The target is TsaE, a tRNA threonylcarbamoyladenosine biosynthesis protein from the Parcubacteria group; the sequence shown may be one domain of it. The site spans its N-terminal strand, a helix and the following loop, and residues near its C-terminus.

Target sequence: MMKILEIKTKGEKETKKVAEMFGREILTLKISKAVAIGLEGDLGAGKTTFAKGFAKGLGIKEEMKSPTFILMRVFRIPRIKNQESRIRHFLHFDAYRIDSAREFASLGFEDFLKDAENILLVEWSDKIKKILPKNYFLFRFKHLGKNNRLITLFA

Starting binder, a nanobody (VHH): QVQLVETGGGLVQPGGSLKLSCAASGSTSSILAMGWYRQAPGKQRELVATMGVFTPFPSEDSVKGRFTISRDNAKNTVYLQMNSLKPEDTAVYYCNAFDLDGGNKHYWGQGTQVTVSS

The two are predicted to dock like this:
Amino acid sequence: MMKILEIKTKGEKETKKVAEMFGREILTLKISKAVAIGLEGDLGAGKTTFAKGFAKGLGIKEEMKSPTFILMRVFRIPRIKNQESRIRHFLHFDAYRIDSAREFASLGFEDFLKDAENILLVEWSDKIKKILPKNYFLFRFKHLGKNNRLITLFA
Amino acid sequence: QVQLVETGGGLVQPGGSLKLSCAASGSTSSILAMGWYRQAPGKQRELVATMGVFTPFPSEDSVKGRFTISRDNAKNTVYLQMNSLKPEDTAVYYCNAFDLDGGNKHYWGQGTQVTVSS
């Protein structure tokens, strides 16, 4: 995987906006496979904020909370005019509390990857690296002091 | 399936400007991003700037404020406007297209030389 972009954000609003723009772009593309997105970074580095913005970019209006204790939430993506992608479901996972890949497998993660209608976003994705697909989007989040963050996309 | 052709490189004095062009042809409907990368002699290739399908993303700090990426959709072409050039900007500049369909594939141009020297 290689670095595709690197963005400094000055706060939560900017981090949400970057994620929102990415979500909107994904829906405009001709995609024939499930999309897997991994988020890596320290606690408070912007992963959940990014997930909220991304869901907004997909047109999801429900309030987004990290599913830390229940591990997964599923949302329906409303169709947009002239959508090229087959995407219809957003699956938000949080691997923070995972001690073994077996817990994550019991959620059906690998089966969801086989469905071209799915976007899977995993917070703390470094904890499940062994079951991530060979090709996925990796966002890394770093603190830069104060409210500044560095967001790097690898793919 | 995607071909990229870079133009616009050359020799320029410090403080000068160049505009690079990258024309894309072929199957472009699943390209998520196009970008410019550069490689100086003895160095690793580094990201310079990225253009998403509809939005530009910020460049690396070393070129921030000096380089601007833009797109002409009618020509399937991205540009890199390079201002206030420094000797450190001397490199081969490569265009890249990242194709989401078919397994996250990168396409590369042959590169164009930029030399900043007195």

Numbering runs sequentially along each chain, without an antibody scheme. All structures and binding effects here are computed predictions rather than laboratory measurements. Each step is compared with the parent sequence, the best design so far.

## Step 1: L32F

Binder Leu32, in CDR1, rests against target Phe22, Leu29 and Phe137. How does L32F look for binding?

Result: Promising: predicted binding improves, and L32F is kept. The ring retains those partners and adds target Glu25 and Ile26, perhaps filling this largely hydrophobic patch better. The backbones of binder Val53 and Phe54 also gain hydrogen bonds to target Glu25.

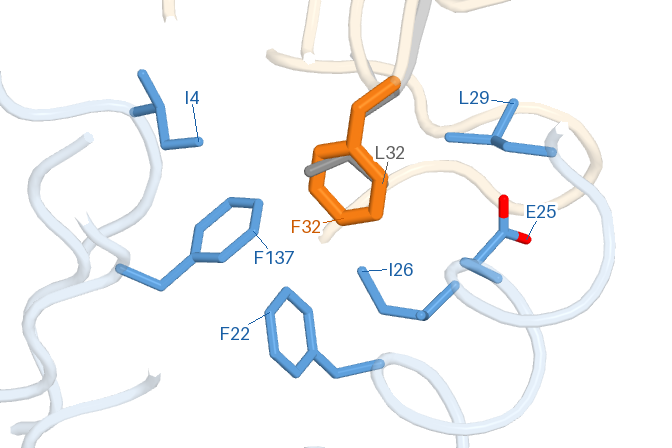
L32F beside target Phe22, Ile26 and Phe137, with the old side chain gray, the new one orange and target residues blue. In every panel, a dashed line is a polar contact in that particular model; the text counts only contacts that most of the models share.

## Step 2: G52Y

Binder Gly52, in CDR2, only grazes target Glu25. What happens to binding when the binder carries G52Y?

Result: Binding probably deteriorates, so Gly52 stays. Tyrosine reaches target Leu5 and Phe22, but binder Asp61 loses its salt bridge to target Lys8, and binder Gly103 its hydrogen bond to target Asn135. Accommodating the ring may disturb the wider interface.

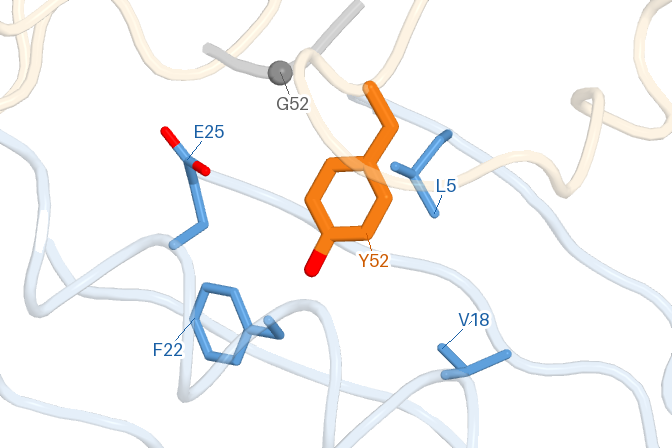
G52Y with target Leu5, Val18, Phe22 and Glu25.

## Step 3: N96G, D101N, G103Y

In the binder's CDR3, Asn96 brushes target Met2, Asp101 contacts target Ile31 and hydrogen-bonds to Ser32, and the Gly103 backbone bonds to target Asn135. Do N96G, D101N and G103Y make the association less stable?

Result: Yes, it is predicted to be far less stable, and the parent sequence stands. Tyr103 lies against target Ile31, Asn135 and Phe137, Asn101 switches to the target Lys30 backbone, and Gly96 has no steady partner. The binder shifts, and its Phe32 leaves target Ile26, Leu29 and Phe137. That displacement may explain the loss, though no substitution can be singled out.

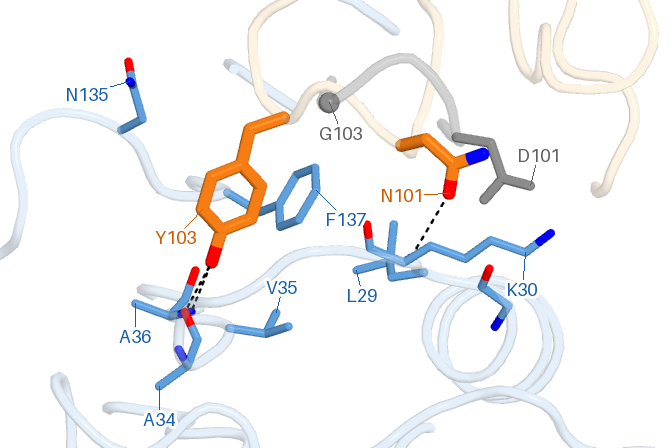
D101N and G103Y, with the old binder overlaid on the new pose, near target Lys30, Asn135 and Phe137.

## Step 4: A33Y, F98L

Binder Ala33, in CDR1, has no lasting target contact, while Phe98, in CDR3, meets target Phe137 and Ala155. How do A33Y and F98L look for binding?

Result: Promising: computed binding improves, and both carry forward. Tyr33 sits against target Phe22 and hydrogen-bonds to Glu25, whereas Leu98 touches the target only lightly. Tyrosine's ring and hydroxyl plausibly suit this mixed helix surface, but the two effects are not separated.

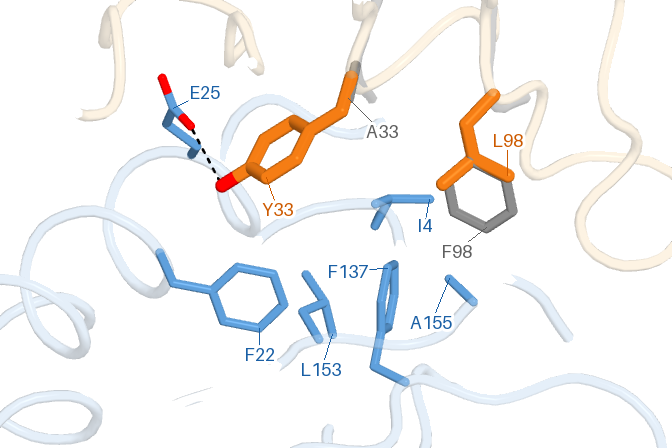
A33Y and F98L with target Phe22, Glu25, Phe137 and Ala155.

## Step 5: H106N

Binder His106, in CDR3, contacts target Met2 and hydrogen-bonds to the Ala155 backbone. What happens to binding with H106N?

Result: Binding probably stays level, and His106 remains. Asparagine makes both interactions, suggesting that the ring is dispensable.

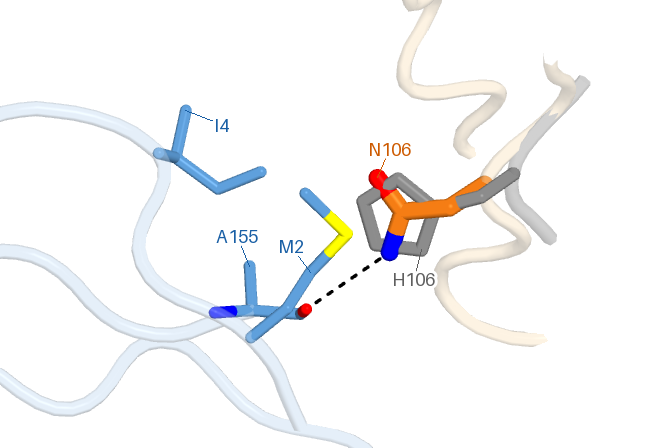
H106N with target Met2, Ile4 and Ala155.

## Step 6: S29D

Binder Ser29, in CDR1, has no consistent target partner. Does S29D make the association less stable?

Result: No, modelled stability is about the same, and Ser29 stays. Aspartate only skims target Leu29 and Lys30, apparently without forming a useful charge pair.

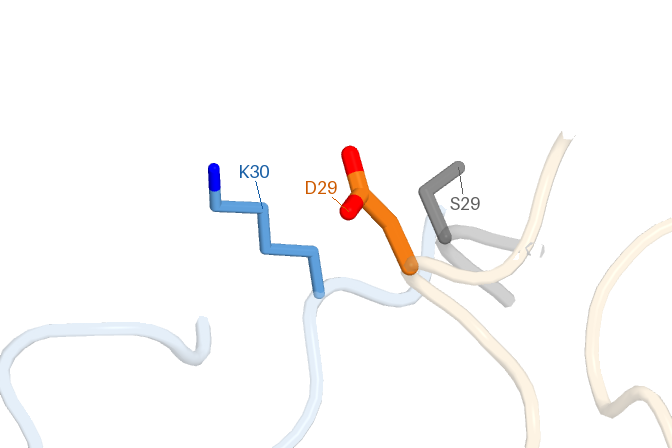
S29D near target Lys30.

## Step 7: L100V

Binder Leu100, in CDR3, nestles among target Leu29, Ile31 and Phe137. How does L100V look for binding?

Result: Unremarkable, with predicted binding unchanged, so Leu100 stays. Valine reaches the same residues, suggesting that a shorter hydrophobic side chain suffices.

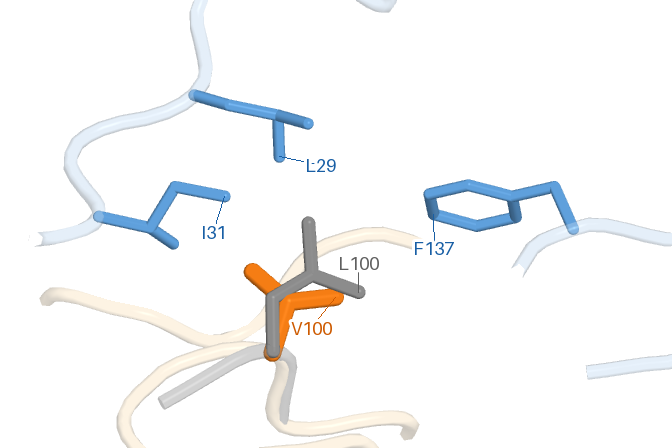
L100V with target Leu29, Ile31 and Phe137.

## Step 8: F32L, F54Y, F57W

Binder Phe32 contacts the target helix, Leu29 and Phe137. In CDR2, Phe54 touches target Thr28 and bonds through its backbone to Glu25, while binder Phe57 covers target Leu5, Ile7 and Met21. What happens to binding with F32L, F54Y and F57W?

Result: Binding probably improves, and all three enter the parent sequence. The restored Leu32 keeps phenylalanine's partners, Tyr54 adds packing against target Glu25, and Trp57 extends to target Val18. Broader aromatic coverage of the helix may help, but the credit belongs to the combination.

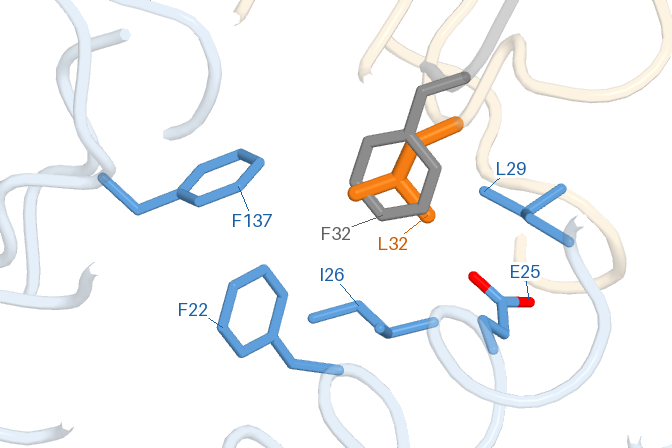
F32L with target Phe22, Glu25, Ile26, Leu29 and Phe137.

## Step 9: V53H, W57Y

In CDR2, binder Val53 leans on target Glu25 and bonds to it through the backbone; binder Trp57 spans target Leu5, Ile7, Val18 and Met21. Do V53H and W57Y destabilize the association?

Result: No, predicted stability is similar, and neither is adopted. His53 preserves the backbone bond, while Tyr57 keeps only target Leu5 and Ile7. The contacts do not explain why the lost packing costs so little.

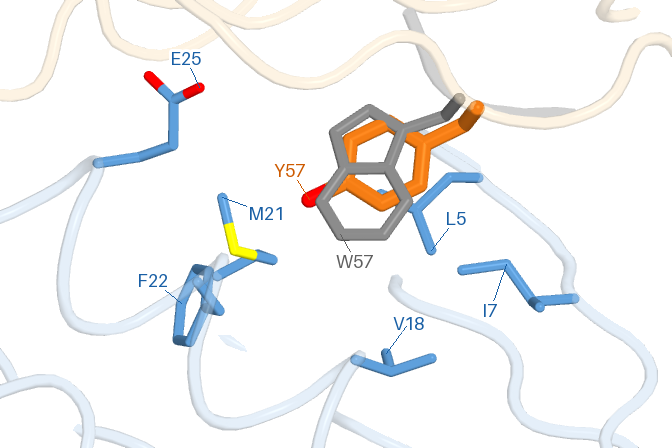
W57Y with target Leu5, Ile7, Val18 and Met21.

## Step 10: L100V

In the current parent sequence, Leu100 still contacts target Leu29, Ile31 and Phe137. How does L100V look here?

Result: Unremarkable: computed binding is unchanged, and Leu100 remains. Valine loses target Leu29 but holds Ile31 and Phe137, which appears to be enough.

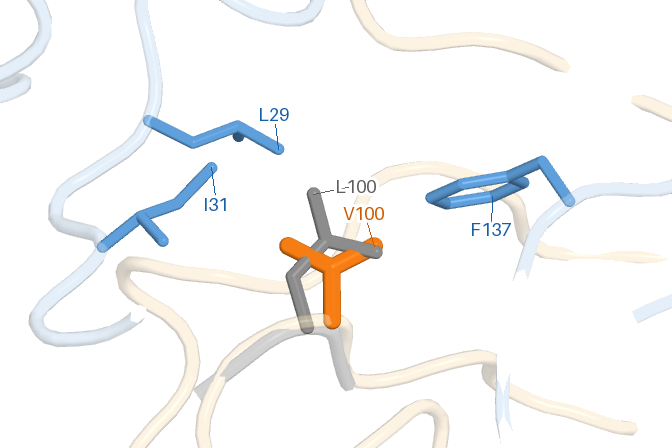
L100V beside target Leu29, Ile31 and Phe137.

## Step 11: Y54K, G103Q

Binder Tyr54 lies against target Glu25 and Thr28, and binder Gly103 hydrogen-bonds to target Asn135. What happens to binding with Y54K and G103Q?

Result: Binding probably deteriorates sharply, and both are discarded. Each position keeps its backbone hydrogen bond, but Lys54 lacks the ring's packing, and binder Tyr33 loses target Leu5 and Phe22. A looser fit on the helix is a plausible cause, although Gln103 may contribute.

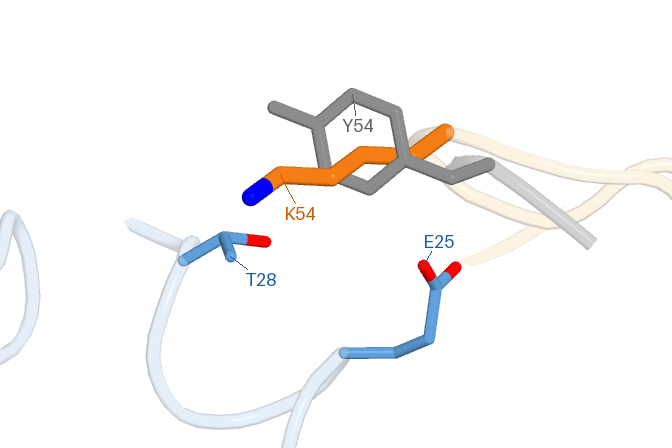
Y54K with target Glu25 and Thr28.

## Step 12: I31V, W57F, L100V

Binder Ile31, in CDR1, grazes target Leu29. Binder Trp57 bridges the target's first strand and helix, and binder Leu100 meets target Leu29, Ile31 and Phe137. Do I31V, W57F and L100V make the association less stable?

Result: No, expected stability is about the same, and the parent sequence stays. Both valines preserve their predecessors' contacts, while Phe57 keeps only target Leu5 and Ile7. These smaller hydrophobic residues seem adequate.

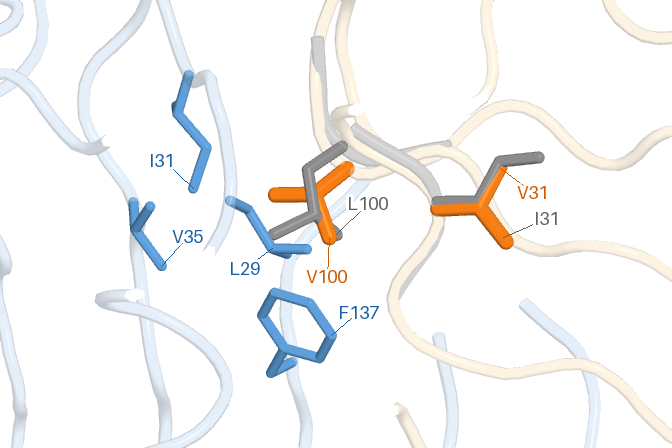
L100V and I31V with target Leu29, Ile31, Val35 and Phe137.

## Step 13: T50W

Binder Thr50, in CDR2, hydrogen-bonds to the target Ile4 backbone and touches Leu5. How does T50W look for binding?

Result: Very poor; predicted binding deteriorates greatly, so Thr50 stays. Tryptophan still touches target Leu5 but loses the hydrogen bond, and binder Leu47 parts from target Lys3. A small hydroxyl side chain likely fits this strand better than a bulky ring.

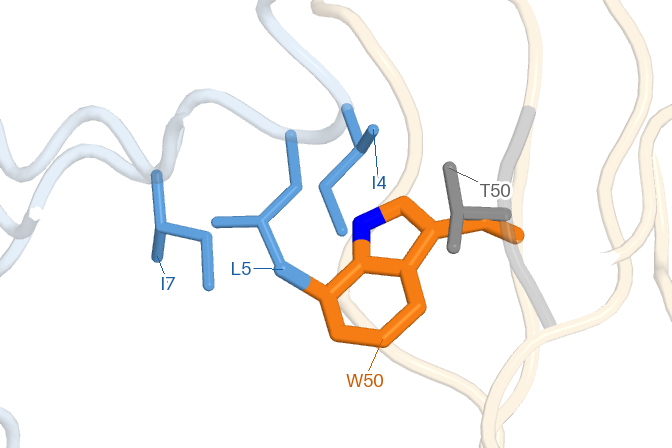
T50W with target Ile4, Leu5 and Ile7.

## Step 14: V53S, T55S, H106N

Binder Val53 and Thr55, in CDR2, both hydrogen-bond to target Glu25, while binder His106 engages target Met2 and Ala155. What happens to binding with V53S, T55S and H106N?

Result: Binding probably deteriorates, and none is kept. Ser53 retains its backbone bond but loses packing, Ser55 loses its bonds to target Glu25, and Asn106 no longer bonds to target Ala155. H106N alone is neutral in an earlier parent sequence, so the weaker hold on Glu25 is the likelier cause.

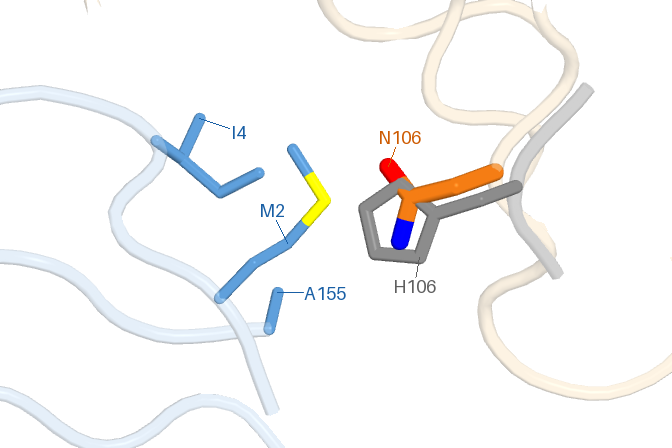
H106N beside target Met2, Ile4 and Ala155.

## Step 15: D101S

Binder Asp101 hydrogen-bonds to the side chain and backbone of target Ser32. Does D101S make the association less stable?

Result: No, computed stability holds level, and Asp101 stays. Ser101 bonds to target Ser32 through its own backbone, which may compensate for the missing carboxylate.

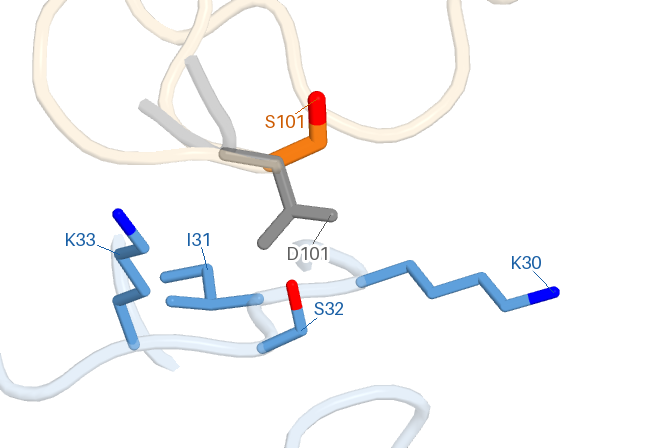
D101S with target Lys30, Ile31, Ser32 and Lys33.

## Step 16: W57S, G103N

Binder Trp57 covers target Leu5, Ile7, Val18 and Met21, and binder Gly103 bonds to target Asn135. How do W57S and G103N look for binding?

Result: Unremarkable, with modelled binding unchanged; neither carries forward. Asn103 keeps the backbone bond, but Ser57 touches only target Leu5. New contacts elsewhere, such as binder Leu100 with target Ile26, might offset this, though the explanation is uncertain.

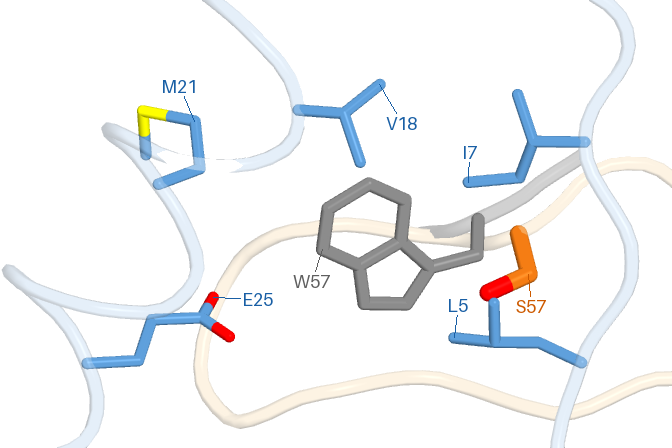
W57S with target Leu5, Ile7, Val18 and Met21.

## Step 17: Y33I, N104L

Binder Tyr33 now sits among target Ile4, Leu5, Phe22 and Leu153, while Asn104, in CDR3, touches target Phe137. What happens to binding with Y33I and N104L?

Result: Binding probably stays level, and the parent sequence is retained. Ile33 keeps only target Ile4, whereas Leu104 spreads across target Asn135, Tyr136 and Phe137. The loss and gain may cancel.

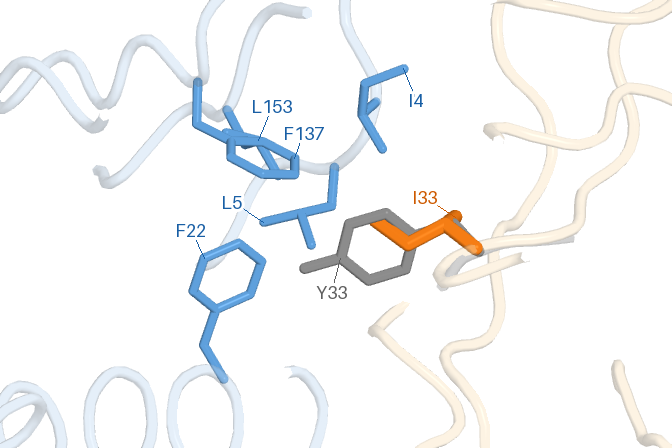
Y33I with target Ile4, Leu5, Phe22 and Leu153.

## What the predictions favor

The best design comes from step 8 and is predicted to bind far better than the start. It carries A33Y, F54Y, F57W and F98L, with position 32 back at leucine.

Final sequence: QVQLVETGGGLVQPGGSLKLSCAASGSTSSILYMGWYRQAPGKQRELVATMGVYTPWPSEDSVKGRFTISRDNAKNTVYLQMNSLKPEDTAVYYCNALDLDGGNKHYWGQGTQVTVSS

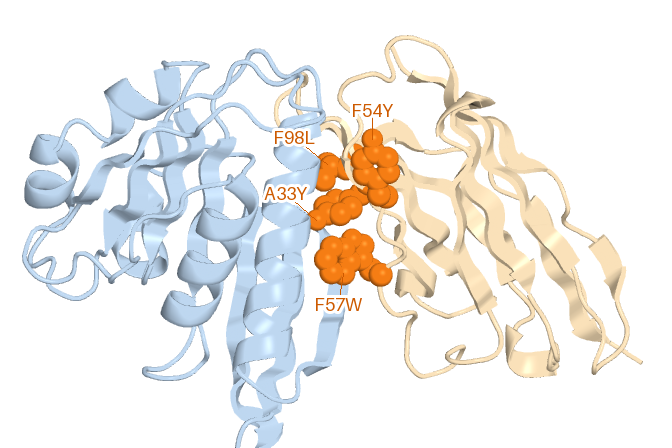
The final complex, with the target pale blue, the binder pale orange and side chains that differ from the start as orange spheres.

The predictions favor hydrophobic coverage of target Phe22, Leu29, Ile31 and Phe137, supplied by leucine or phenylalanine at binder position 32, leucine or valine at 100, and the Tyr33 and Leu98 pair. Along the helix, they favor binder Val53, an aromatic residue at 54, and Thr55, together holding target Glu25. Along the N-terminal strand, they favor the small, hydrogen-bonding Thr50, alongside the binder's unvaried framework contacts from Tyr37, Leu47, Asp61 and Trp108.

Binder position 57 reaches furthest as tryptophan but tolerates smaller residues in the combinations tried, and 101 and 106 each accept another polar residue. The predictions argue against bulky rings at 50 and 52. Less certainly, because these substitutions come in groups, they also disfavor lysine at 54, serines at both 53 and 55, and tyrosine or glutamine at 103.